Researcher: The target is ribosomal RNA small subunit methyltransferase E: MRYLYHPHAKESFLALVENDYKYIIKARRHTLGDRIFLRNLSDTHLYRYEIQTITKKEAHIALVDYETQLVEAKHKLHIGWCVIDPKSIEKSIASLNEMGVDKITFIYCDRSQKNFKIDFERLEKILISSSSQCGRSSIITLEHSPTLEDFKRTYPNSLMVNFSTTHLGHNALIDTLVIGCEGGFTPNEMRLYDGQIVGFDTPLILKSQSAALAVASKVLL

The starting design is a 65-residue minibinder: GPLPLTPEQQEQLREMVENDDDVQEVLLYFDLDNPFIGWDDEDWDAFFEFYHELRDEFGKPFPPM

Where do they meet?

Modeller: The binder's second and third helices and nearby loops cover a basic, largely helical surface, including target Lys22, Tyr23, Lys26, Ala27, Arg122 and Lys125. Its tail reaches target Tyr3, Leu4, Ile24 and Ile36. All structures and binding outcomes here come from computation, and none is measured.

Researcher: What does L32R do, in the loop after the second helix?

Modeller: It ranks about the same and is not kept. Binder Leu32 rests against target Arg122, while arginine puts a like charge there, apparently at little net cost.

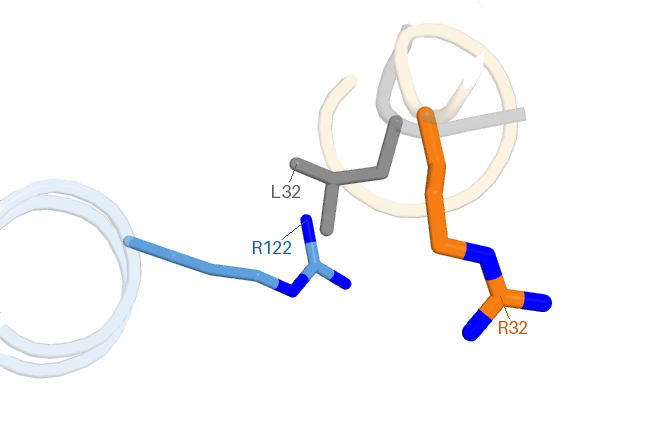
L32R beside target Arg122, with the old side chain gray, the new one orange and the target residue blue. Throughout, dashed lines are the polar contacts of just the one model drawn; the discussion ignores those that don't recur across predictions.

Researcher: And L27F, in the second helix?

Modeller: A predicted gain, and this candidate becomes the working design. Binder Leu27 has no consistent partner, whereas phenylalanine lies against target Asn19 and Lys22. The larger ring probably bridges a gap. Binder Met65 also gains a backbone hydrogen bond with target Phe37.

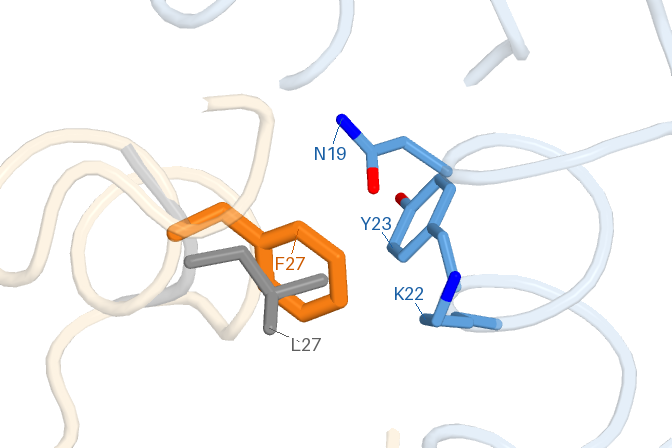
L27F with target Asn19, Lys22 and Tyr23.

Researcher: How about two loop edits, D33N+P63A?

Modeller: The pair ranks worse. Binder Asp33 forms a salt bridge with target Lys125, which neutral asparagine gives up. Binder Ala63 keeps proline's backbone hydrogen bond to target Arg28 but loses its contact with target Arg2. Either loss could be responsible.

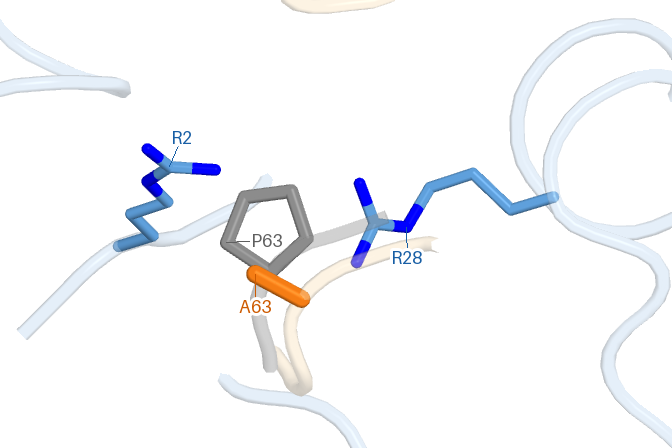
P63A with target Arg2 and Arg28.

Researcher: What happens with V23M+F27L+D41S, across the second and third helices?

Modeller: It underperforms badly in silico. In the working design, binder Val23 meets target Tyr23 and Ala27, and binder Asp41 pairs with target Lys56. This candidate alters both and removes the helpful phenylalanine. It cannot be placed reliably on the target, so the blame cannot be divided.

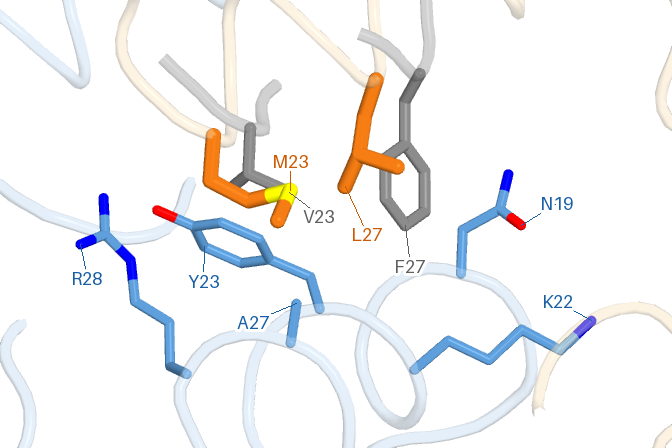
V23M+F27L with target Asn19, Lys22, Tyr23, Ala27 and Arg28.

Researcher: And L28I, in the second helix?

Modeller: Predicted affinity is higher, so the edit is carried forward. Both residues nestle against target Lys125 and Ile126 and hydrogen-bond through the backbone to target Arg122. Isoleucine's branching may fit more snugly, but the contacts do not explain the gain.

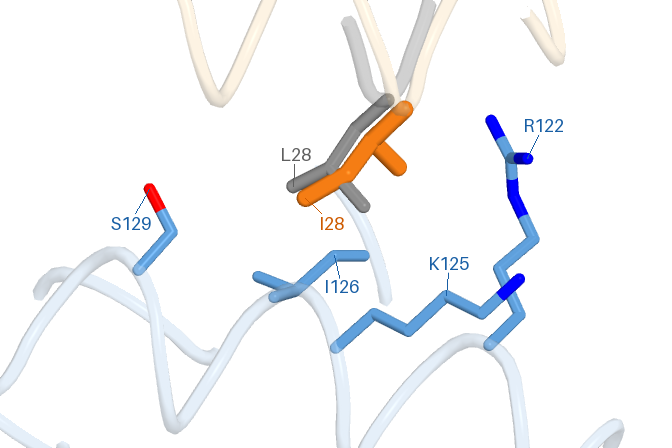
L28I with target Arg122, Lys125, Ile126 and Ser129.

Researcher: What about D21A, just before that helix?

Modeller: The ranking hardly moves, and the working design stands. Neither side chain holds a lasting contact with the target, so this charge seems dispensable.

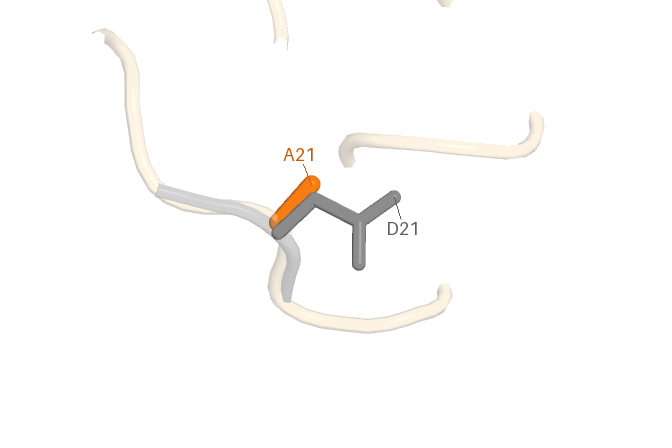
D21A, with no target residue near enough to draw.

Researcher: G1H, at the binder's amino terminus?

Modeller: Predicted affinity is essentially unchanged, and glycine stays. Neither residue engages the target consistently.

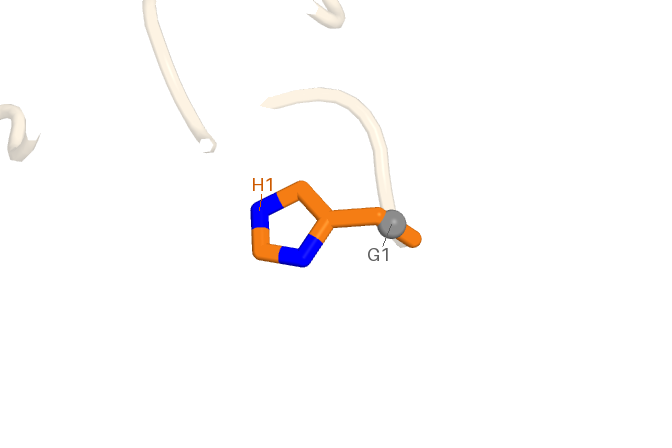
G1H, with no target residue in range.

Researcher: How does V23P+Y29H+F47Y fare, in the second and third helices?

Modeller: It outperforms the working design in silico and replaces it. Binder Pro23 sits against target Tyr23 and Ala27, as valine does. Binder position 29 still only grazes target Arg122, and position 47 remains without a steady partner. Binder Tyr51 newly meets target Ala27. Proline may brace the start of its helix, though no single edit can be credited.

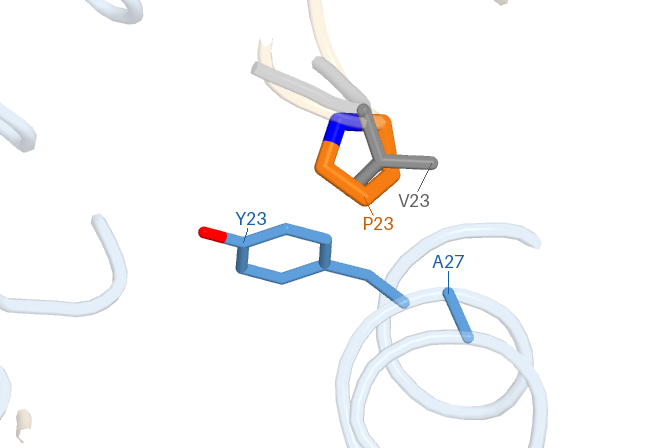
V23P with target Tyr23 and Ala27.

Researcher: And F48Q, in the third helix?

Modeller: A large predicted loss. Binder Phe48 spans target Lys22, Lys26 and Ala27, while glutamine reaches only Lys26. Salt bridges from binder Asp31 to target Lys125 and binder Asp45 to target Lys26 also disappear. Lysine's hydrocarbon stem and alanine's methyl group probably suit a nonpolar ring better than an amide.

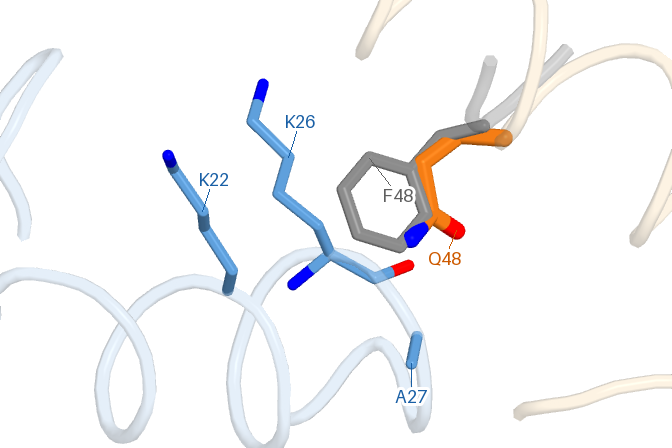
F48Q with target Lys22, Lys26 and Ala27.

Researcher: What about L32E, back in the middle loop?

Modeller: It ranks far worse. Glutamate might be expected to pair with target Arg122, yet it loses leucine's contact there and settles on nothing else. Repulsion from neighbouring binder Asp31 and Asp33 is possible, which would fit arginine being tolerated. The contacts alone do not explain so large a drop.

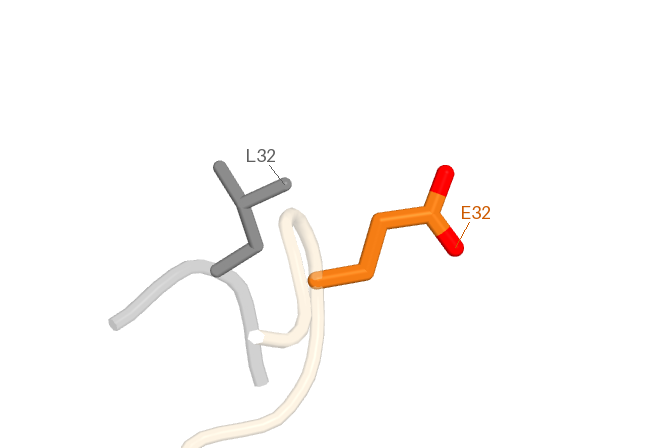
L32E, with the old binder overlaid on the new pose and no target residue close enough to show.

Researcher: And D31Y+F48Y+P64N, spanning that loop, the third helix and the tail?

Modeller: Predicted affinity is much lower. Binder Tyr31 merely brushes target Lys125, where aspartate makes a salt bridge. Binder Tyr48 keeps phenylalanine's partners, and position 64 stays marginal. The bridge from binder Asp45 to target Lys26 also goes. Lost charge pairing or the added hydroxyl at 48 could matter, but neither is isolated.

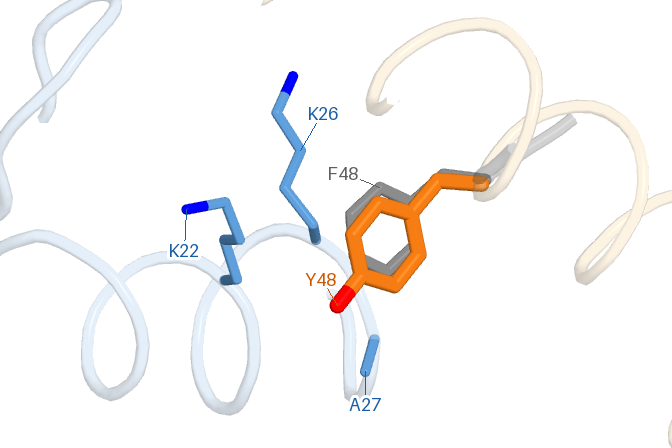
F48Y with target Lys22, Lys26 and Ala27.

Researcher: What does F62M do in the tail?

Modeller: It is predicted to destabilize the complex. Binder Phe62 covers target Ala27 and Arg28, and methionine retains only the arginine. Binder Tyr51 also leaves that alanine. A flat ring seems to cover this patch better than a flexible chain.

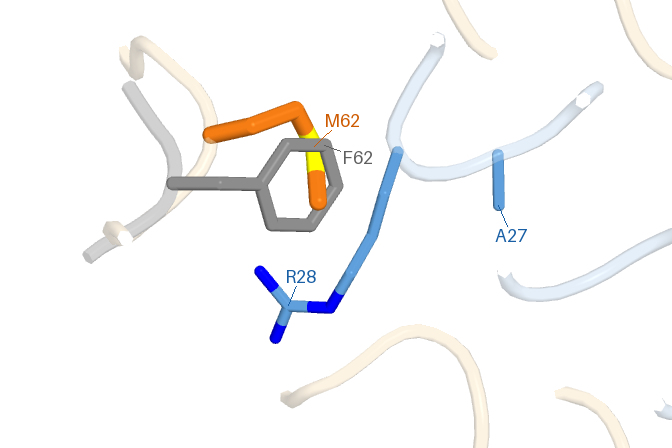
F62M with target Ala27 and Arg28.

Researcher: How about Q12E+F36D, in the first helix and middle loop?

Modeller: This candidate ranks better and becomes the working design. Neither position has a steady target contact, before or after. Elsewhere, binder Asp33 takes over from Asp31 in pairing with target Lys125 and meets target Asn19, while binder Phe27 reaches target Tyr23. Binder Leu32 and Asp45 lose their contacts with target Arg122 and Lys26, respectively. Extra negative charge may suit this basic surface, or the loop may settle differently.

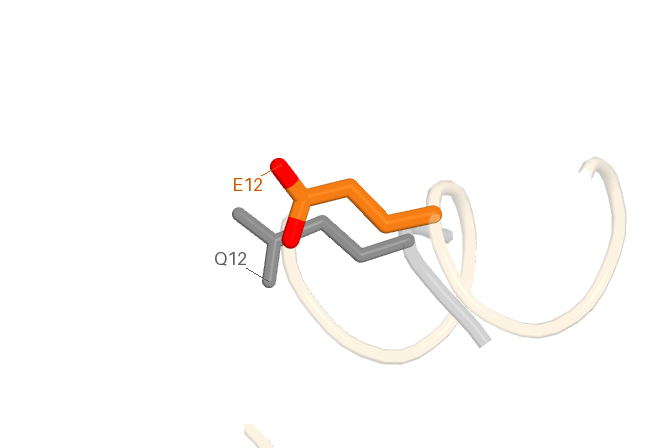
Q12E, with no target residue close enough to appear.

Researcher: And F62K+P64L, both in the tail?

Modeller: A predicted loss. Binder Lys62 lies against target Arg29 instead of Ala27 and Arg28, while position 64 remains peripheral. Binder Met65 loses its backbone bond to target Phe37. Removing the ring is a plausible cause, given F62M, although P64L may contribute.

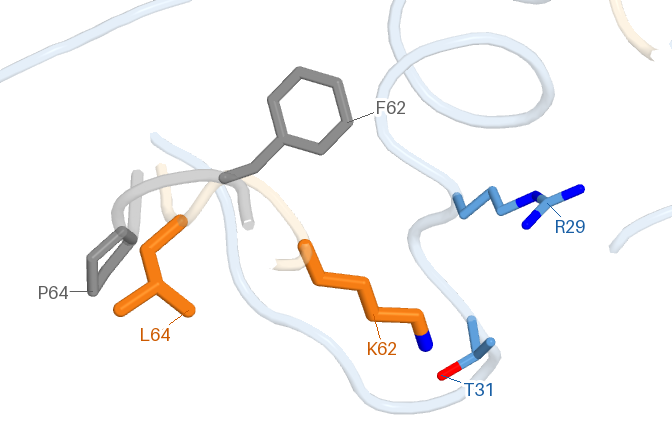
F62K+P64L with target Arg29 and Thr31, the old binder overlaid on the new pose.

Researcher: What about E25D, in the second helix?

Modeller: It comes out roughly level, so glutamate stays. Binder Glu25 hydrogen-bonds to target Gln133, and the shorter aspartate adds target Ser129. Extra hydrogen bonds may bring little when they replace bonds to water.

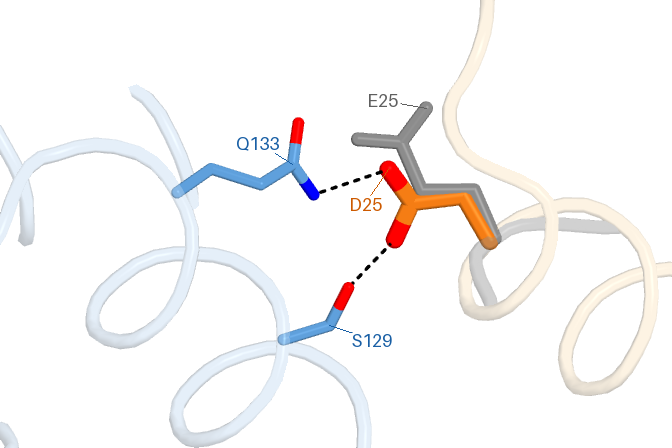
E25D with target Ser129 and Gln133.

Researcher: And P23M, at that helix's start?

Modeller: It underperforms in silico. Methionine touches target Tyr23 and Ala27 just as proline does, but binder Phe27 shifts from target Tyr23 to Asn19. A long, flexible side chain may disturb a spot that accommodates compact valine or proline.

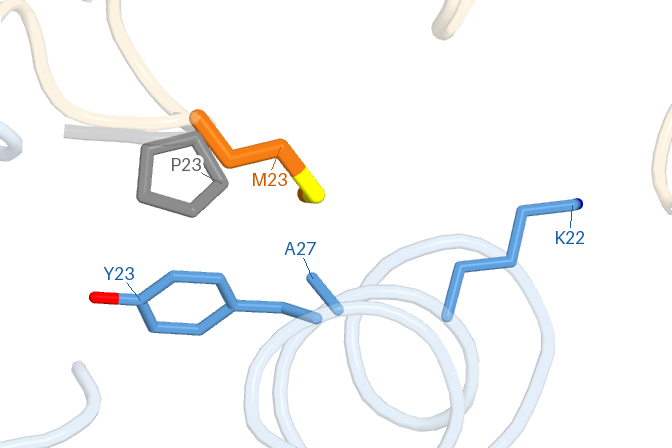
P23M with target Lys22, Tyr23 and Ala27.

Researcher: Which design is best overall?

Modeller: The one carrying Q12E+V23P+L27F+L28I+Y29H+F36D+F47Y. It ranks far better than the start, and its interface is predicted with confidence: GPLPLTPEQQEELREMVENDDDPQEVFIHFDLDNPDIGWDDEDWDAYFEFYHELRDEFGKPFPPM

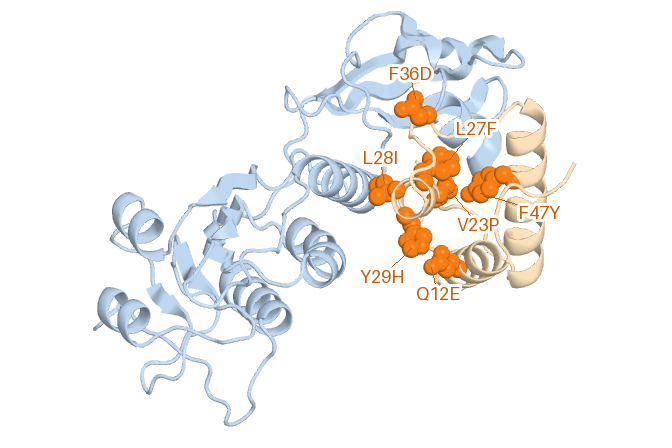
The final complex, with the target pale blue, the binder pale orange and side chains that differ from the start as orange spheres.

Researcher: What does this target want from a binder?

Modeller: The predictions favor phenylalanine at binder positions 27, 48 and 62, against the target helix running through Lys22 to Arg28. They favor a compact residue at binder position 23, and isoleucine at 28 against target Lys125 and Ile126. Binder Trp44, His52 and Met65 also carry the modelled interface, though no edit tests them.

Around that core, the predictions lean toward acidic residues at binder positions 12, 33 and 36 and proline at 63, on evidence from combined edits only. Acid is not welcome everywhere, however. They disfavor glutamate at binder position 32, along with methionine at 23 and loss of the rings at 48 or 62.